Researcher: The target is the ribonuclease VapC from Actinomycetota: MARLILDTGVLVAGVRGSGPLGALARTDDVGLPAIAVAEYLAGTLLDADPGRSAAQRAFLDEILQVVPVLDYDEGVAEHHAALLAHTRRSGEACGAHDLIIAATARSADRTIVTTDARAGFGELPGVEVRVVRP

The starting design is a 64-residue minibinder: MSERQRERRDEILAEFAVRMRSISDKYDRVAARPPGEDTDRALAEIMAEYLEANRDKNARLARI

Co-folded model of the target and the binder:
Amino acid sequence: MARLILDTGVLVAGVRGSGPLGALARTDDVGLPAIAVAEYLAGTLLDADPGRSAAQRAFLDEILQVVPVLDYDEGVAEHHAALLAHTRRSGEACGAHDLIIAATARSADRTIVTTDARAGFGELPGVEVRVVRP
Amino acid sequence: MSERQRERRDEILAEFAVRMRSISDKYDRVAARPPGEDTDRALAEIMAEYLEANRDKNARLARI
Repeated sequence: MARLILDTGVLVAGVRGSGPLGALARTDDVGLPAIAVAEYLAGTLLDADPGRSAAQRAFLDEILQVVPVLDYDEGVAEHHAALLAHTRRSGEACGAHDLIIAATARSADRTIVTTDARAGFGELPGVEVRVVRP
Repeated sequence: MSERQRERRDEILAEFAVRMRSISDKYDRVAARPPGEDTDRALAEIMAEYLEANRDKNARLARI
């Protein structure tokens, strides 16, 4: 049983009937960062098809019944500051969103699961990443 | 959770997403600046903005 944290892409793949979310939620300790849940929801509101938007929100509601949401709290902020200091010393860019997810993962001692092999998690200290197909 | 509560939760989370994106846009602009005490102070203030956004979101969720 692995301790995992999922990015928005894994959640999006799950609603489309693909990716590893269902299997991982059955076999592993899976969490969602609050920002990923929020971005998913914001995306559903931009969907012009009301039936598809409603289905997307119903899917999220089902997931939230069994998957904890990991907040951006003071502990995450401390890890966020440390990772930011690292990226500024190294010169390696990491997008704001990815750095928040990495900080959340590090604070919770969880491995990031992503569908994007090009995600900017790079050589962040104390951050583990598992890339999965969508 | 009732349908009304679920709709209120989703509204709160969508507004949270907008606020977080706005803070992250500011973060990207500040992080592109040269290293220095002023830049470090601005980044620290942005960290406080993320924390406040999270606290506000949770306070609102507690009232649904």

How does it sit?

Modeller: All structures and binding outcomes here come from prediction, not measurement. The binder lays two helices against the target. On helix 1, Arg6 and Arg9 pair with target Asp61, while Leu13, Phe16, Ala17 and Met20 cover target Ala34, Ile35, Ala38 and Leu41. Helix 2 runs from target Arg88, past Leu84 and His80, to an acidic stretch from Asp71 to Glu74. There, binder Asn54 hydrogen-bonds to the backbone of target Tyr72.

Researcher: What happens with P35N, Y50T and L51I?

Modeller: The mutant is predicted to be neutral. Asn35, in the binder's loop, gains a hydrogen bond to target Arg88. On helix 2, the smaller Thr50 keeps target Tyr72 but loses His80 and Ile100, and Ile51 retains only target Ala77. Gains and losses may cancel, and the start remains the running best.

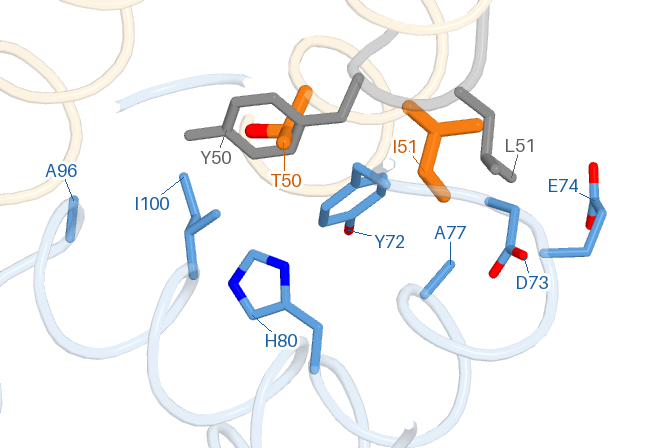
Y50T and L51I near target Tyr72, Ala77 and His80, with old side chains gray, new ones orange and target residues blue. The close-ups each come from a single predicted structure, whose polar contacts are dashed; the text counts only contacts that most of the models share.

Researcher: And F16D with R55E?

Modeller: Computed binding goes down, so neither is kept. Phe16 covers target Ala34 and Ala38, a nonpolar patch that aspartate leaves. Arg55 pairs with target Glu74, and glutamate replaces that attraction with a like charge. Either could account for the drop.

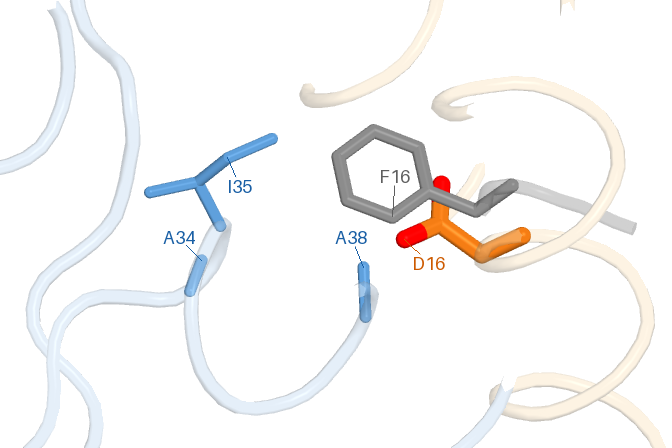
F16D beside target Ala34, Ile35 and Ala38.

Researcher: What about M47L and L51V, on helix 2?

Modeller: This pair comes out ahead in the prediction and becomes the running best. Leu47 keeps target His80 and trades Leu84 for Ala81. Val51 lets go of target Ala77 but still lies against Tyr72, Asp73 and Glu74, and binder Asn54 gains a hydrogen bond to target Asp71. Compact, branched side chains may seat the helix better, though the credit cannot be divided.

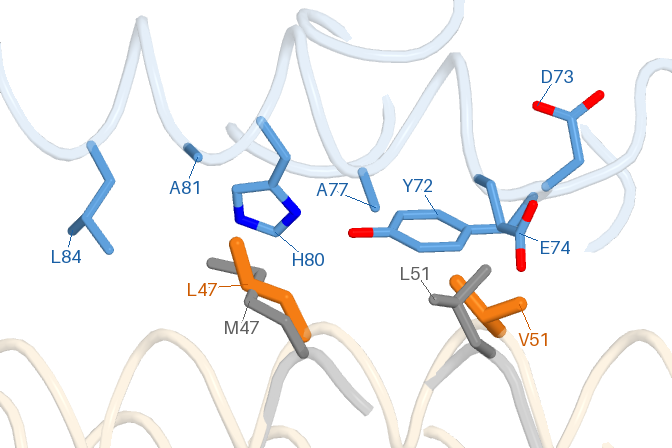
L51V and M47L with target Tyr72, Glu74, His80 and Ala81.

Researcher: On that new background, P35I and Y50F?

Modeller: They leave computed binding about level and are not adopted. Ile35 rests against target Arg88. Phe50 reaches target Tyr72, His80 and Ile100 just as tyrosine does, suggesting that the hydroxyl is dispensable.

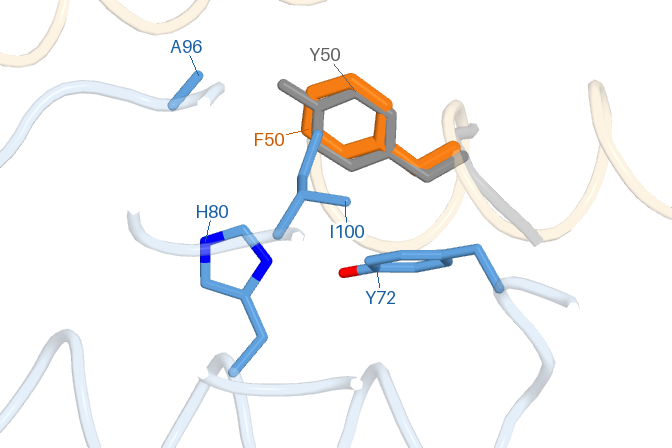
Y50F among target Tyr72, His80 and Ile100.

Researcher: How do A17V and N54Y fare?

Modeller: They are predicted to be strongly deleterious and are dropped. Val17 adds target Ala42 to its contact with Ala38. Tyr54 still touches target Tyr72, but the asparagine's hydrogen bonds to Asp71 and the Tyr72 backbone vanish. The large ring may fit poorly, although valine, a weak helix former, could also contribute.

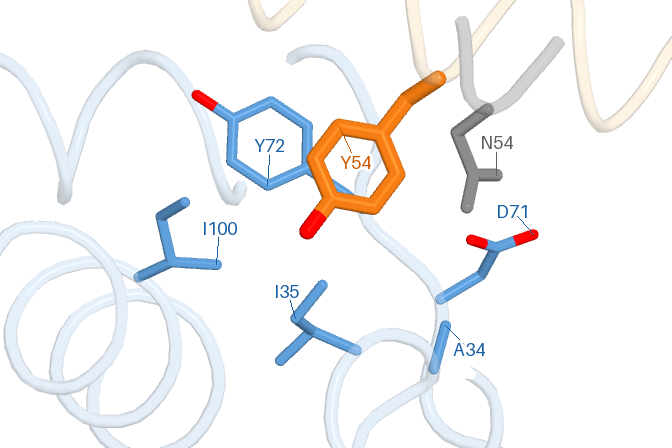
N54Y beside target Asp71 and Tyr72.

Researcher: What do D40Q, Y50W and N58D do?

Modeller: Computed binding falls sharply, and the running best stands. Gln40 loses the salt bridge to target Arg88. Trp50 adds target Ala96 to its contacts, while Asp58 puts a negative charge beside target Asp71, where asparagine made a hydrogen bond. Binder Asn54 also loses Asp71. Repulsion is a plausible cause, as is tryptophan's bulk.

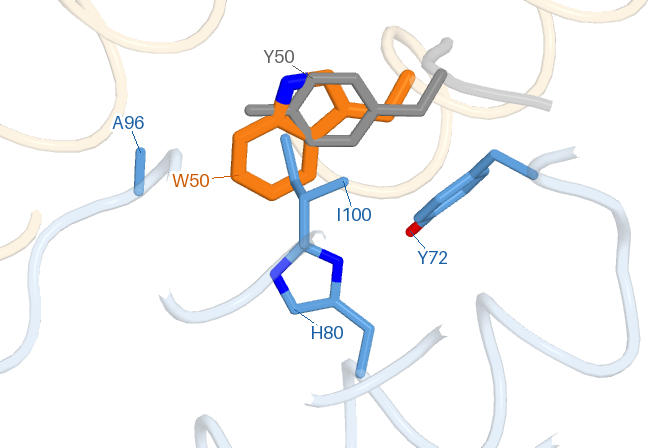
Y50W with target Tyr72, His80, Ala96 and Ile100.

Researcher: Next, D10S and D40G?

Modeller: The prediction is essentially unchanged, so they are set aside. In the running best, Asp10 touches target Leu41 and pairs with Arg57; serine only grazes Arg57. Gly40 gives up the bridge to target Arg88. Neither salt bridge seems essential, though a new hydrogen bond from binder Ser24 to target His97 may compensate.

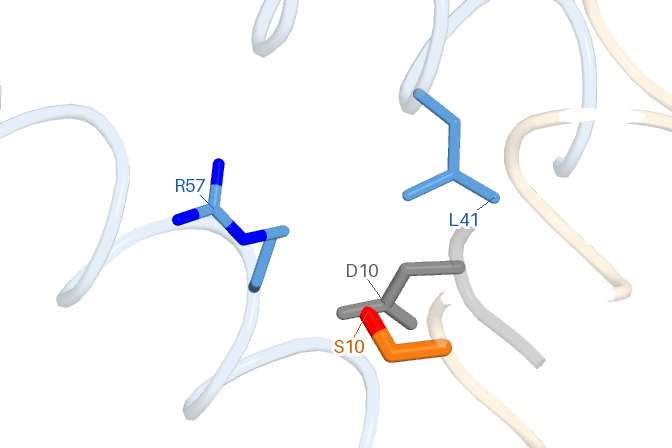
D10S near target Leu41 and Arg57.

Researcher: And L13M with A14G, on helix 1?

Modeller: Predicted neutral, and not carried forward. Met13 spreads from target Leu41 onto Val37 and Ala38, while position 14 stays at the fringe near target Leu45. Glycine's flexibility might offset any gain from the wider nonpolar contact.

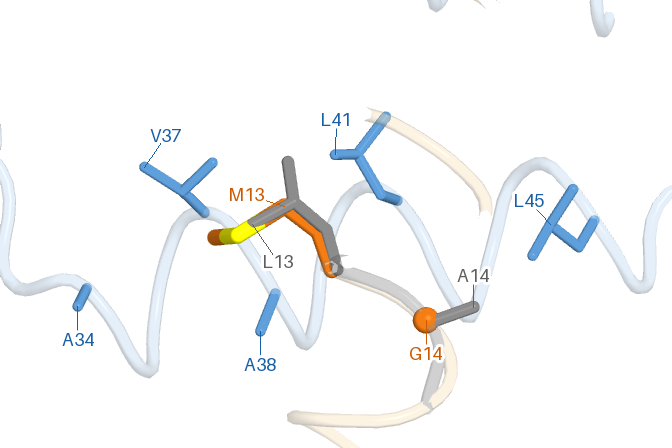
L13M and A14G facing target Val37, Ala38, Leu41 and Leu45.

Researcher: What about L13V and V51S?

Modeller: The mutant comes out level in the prediction, leaving the running best in place. Val13 touches target Ala38 and Leu41, so this patch appears to accept several nonpolar shapes. Ser51 only brushes target Tyr72 and Ala77, and binder Arg55 loses its bridge to target Glu74. New contacts elsewhere, including binder Leu47 with target Leu84, may make up the difference.

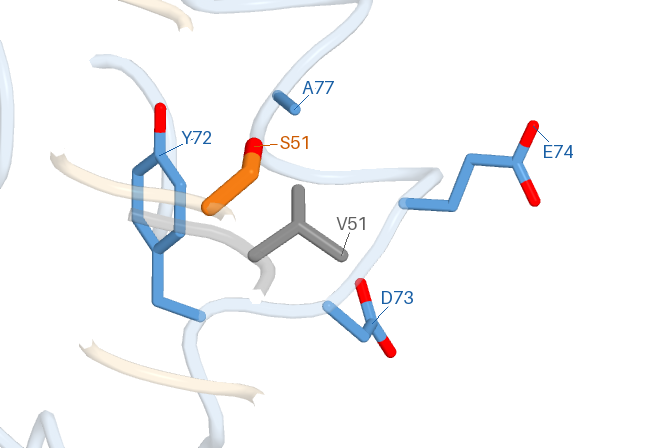
V51S near target Tyr72, Asp73, Glu74 and Ala77.

Researcher: How about A17M and L47E?

Modeller: Computed binding holds steady, and neither is retained. Met17 reaches beyond target Ala38 to Ile35 and Glu39, whereas Glu47 largely withdraws from target His80 and Ala81. Better coverage on helix 1 could be masking a loss on helix 2.

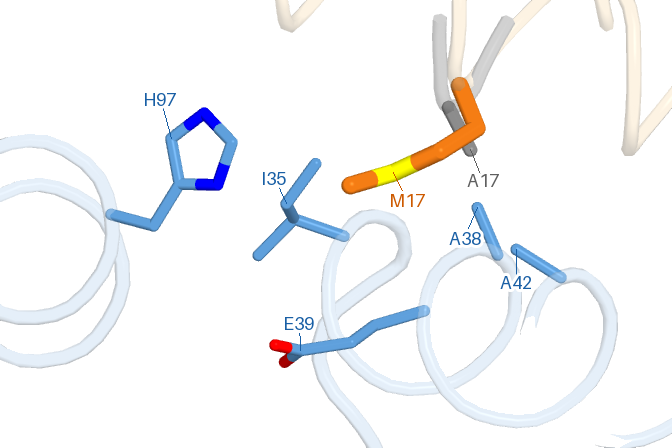
A17M with target Ile35, Ala38 and Glu39.

Researcher: What follows from R9N, R33W and N54K?

Modeller: They come out far behind in the prediction and are discarded. The mutant has no reliable modelled placement, so its contacts cannot explain the result. The edits remove Arg9, which pairs with target Asp61, loop residue Arg33, which grazes target Arg88, and Asn54, which hydrogen-bonds to target Asp71 and Tyr72.

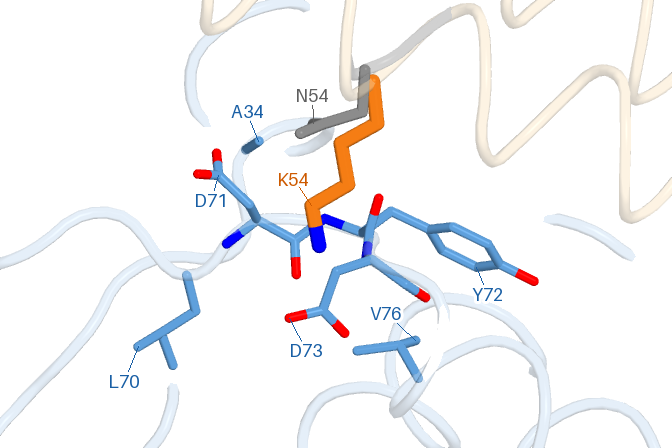
N54K laid onto the earlier design's pose, near target Asp71, Tyr72 and Asp73.

Researcher: And A14Y with N54V?

Modeller: This pair is predicted to be highly deleterious and is not kept. Tyr14 gains contact with target Ala42, Leu45 and Leu46. Val54 stays against target Asp71 and Tyr72, but its side chain cannot hydrogen-bond. A purely nonpolar group may suit this polar spot badly, though the tyrosine's effect is not separable.

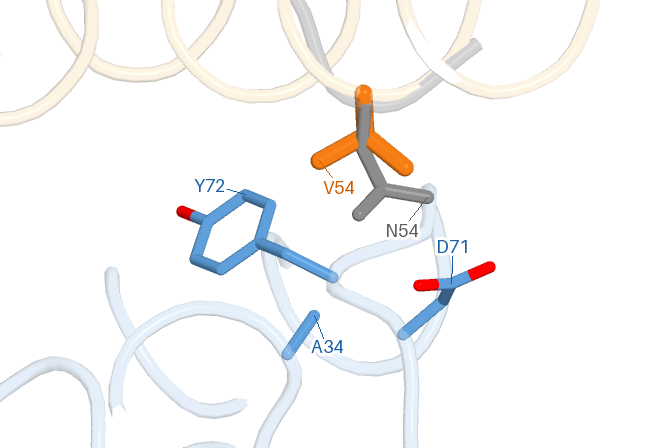
N54V beside target Ala34, Asp71 and Tyr72.

Researcher: What do R33A, P35T and N54R give?

Modeller: Computed binding goes down, and the running best is unchanged. Both loop positions remain marginal to target Arg88. Arg54 forms salt bridges with target Asp71 and Glu74, yet the hydrogen bond to the Tyr72 backbone goes, and binder Val51 loses target Tyr72 and Asp73. Matching charge may not repay the disruption from a long side chain.

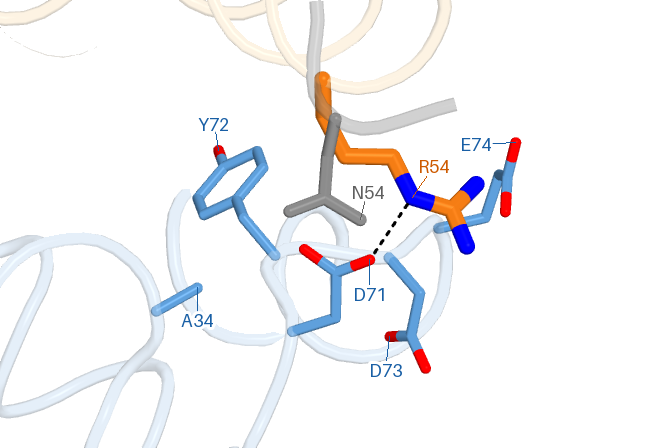
N54R with target Asp71, Tyr72, Asp73 and Glu74.

Researcher: What about A17L and Y27H, on helix 1?

Modeller: They are predicted to be beneficial, and both join the running best. Leu17 extends from target Ala38 to Glu39, while His27 keeps the tyrosine's contacts with target Leu84 and Ala96. Leucine may fill space that alanine leaves open while favoring the helix, but the smaller ring at 27 could matter too.

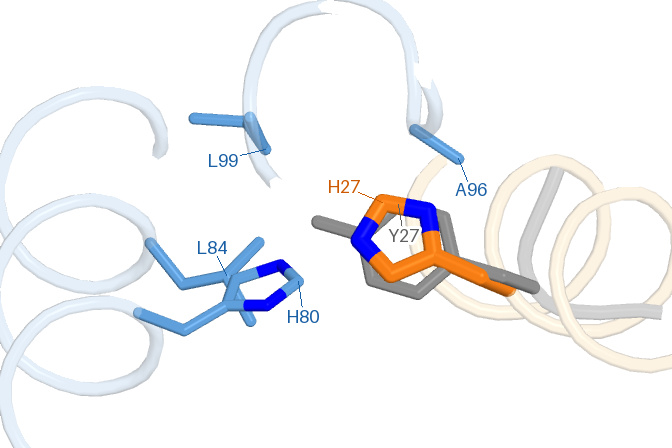
Y27H near target His80, Leu84 and Ala96.

Researcher: From there, R6Q, L13E and N58F?

Modeller: Computed binding drops steeply, so all are rejected. No dependable placement emerges, leaving only the old contacts to reason from: Arg6 pairs with target Asp61, Leu13 covers target Leu41, and Asn58 hydrogen-bonds to target Asp71. Each edit removes the chemistry suited to its partner, and a charge against Leu41 could be particularly costly.

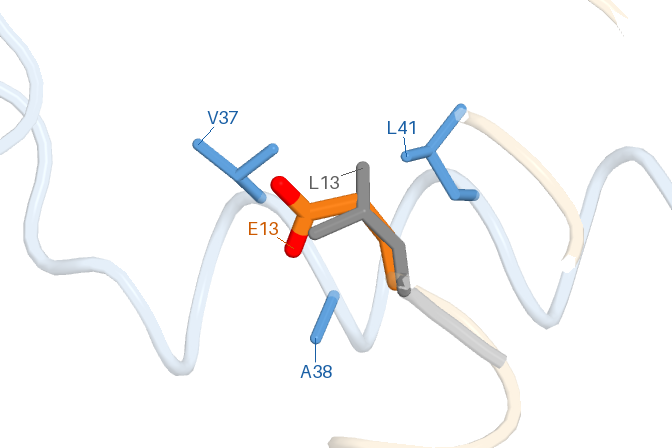
L13E facing target Val37, Ala38 and Leu41.

Researcher: How do R21F, D28N and Y50R fare?

Modeller: They come out behind in the prediction and are left out. Phe21 finds target His97, but Asn28 loses the hydrogen bond that Asp28 makes to the backbone of target Ala96. Arg50 keeps target Tyr72 and Ile100, loses His80, and brings a charge to a largely nonpolar site. That charge or the lost bond may be responsible.

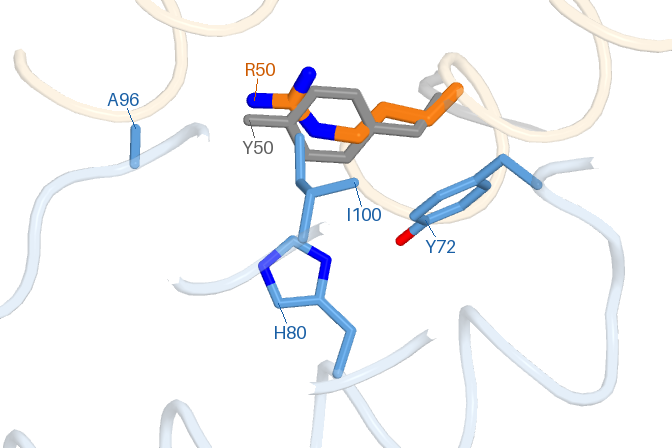
Y50R among target Tyr72, His80 and Ile100.

Researcher: And E15D, Y50I and N54H?

Modeller: Computed binding goes up, making this mutant the running best. Position 15 has no lasting target contact either way. Ile50 also loses target His80 and keeps Tyr72 and Ile100, but is nonpolar. His54 lies against target Asp71 and Tyr72 without the backbone hydrogen bond, so that bond is evidently not required. A compact polar ring may fit well alongside the smaller residue at 50, but the contacts do not clearly explain the gain.

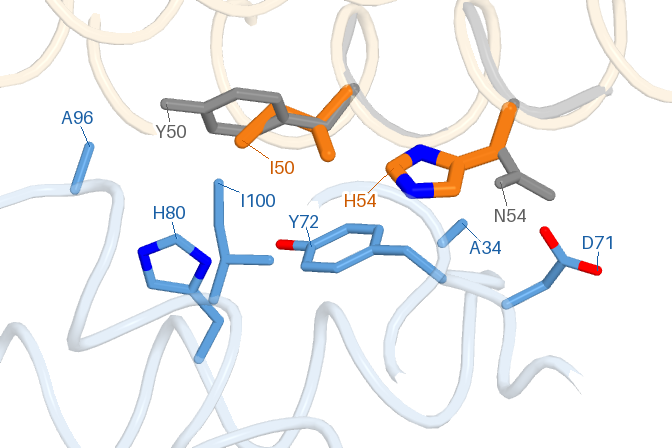
Y50I and N54H with target Asp71, Tyr72, His80 and Ile100.

Researcher: What about F16L and R55K?

Modeller: They are predicted to be neutral and are not adopted. Leu16 loses contact with target Ala34 and Ala38, while Lys55 preserves the bridge to target Glu74. The phenyl ring thus seems dispensable, hinting that the earlier drop with F16D and R55E owed more to the added negative charges.

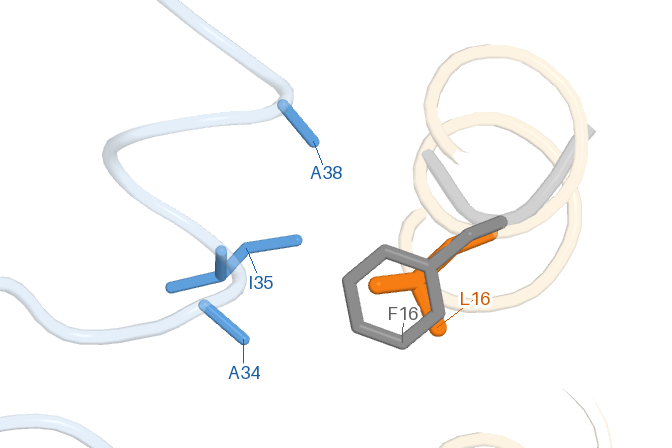
F16L beside target Ala34, Ile35 and Ala38.

Researcher: Which design is best overall?

Modeller: The one carrying E15D, A17L, Y27H, M47L, Y50I, L51V and N54H: MSERQRERRDEILADFLVRMRSISDKHDRVAARPPGEDTDRALAEILAEIVEAHRDKNARLARI

It comes out far ahead of the start in the prediction, with a confidently modelled interface.

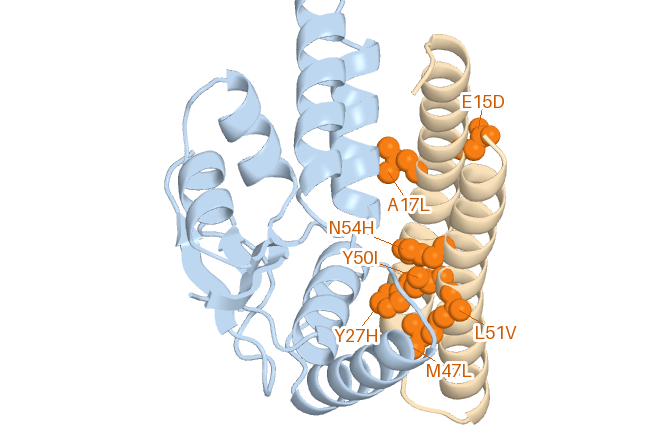
The final complex, with the target pale blue, the binder pale orange and side chains that differ from the start as orange spheres.

Researcher: What does this target want from a binder?

Modeller: The predictions favor nonpolar side chains at binder positions 13, 16, 17 and 20, along the target helix from Ala34 to Leu41, with arginines at 6 and 9 facing target Asp61. In the best design, binder His27 hydrogen-bonds to target His80, and Asp28 to the target Ala96 backbone. On helix 2, they favor moderately sized nonpolar residues: Leu47 against target His80 and Ala81, Ile50 against target Tyr72 and Ile100, and Val51 beside them. The target's acidic stretch suits histidine or asparagine at binder position 54, positive charges at 55 and 57, and asparagine at 58.

Mutants with acids at 13, 16, 55 or 58, tryptophan or arginine at 50, or tyrosine, valine, lysine or arginine at 54 all fall behind in the prediction. Since every edit comes with others, these are patterns to avoid rather than isolated effects.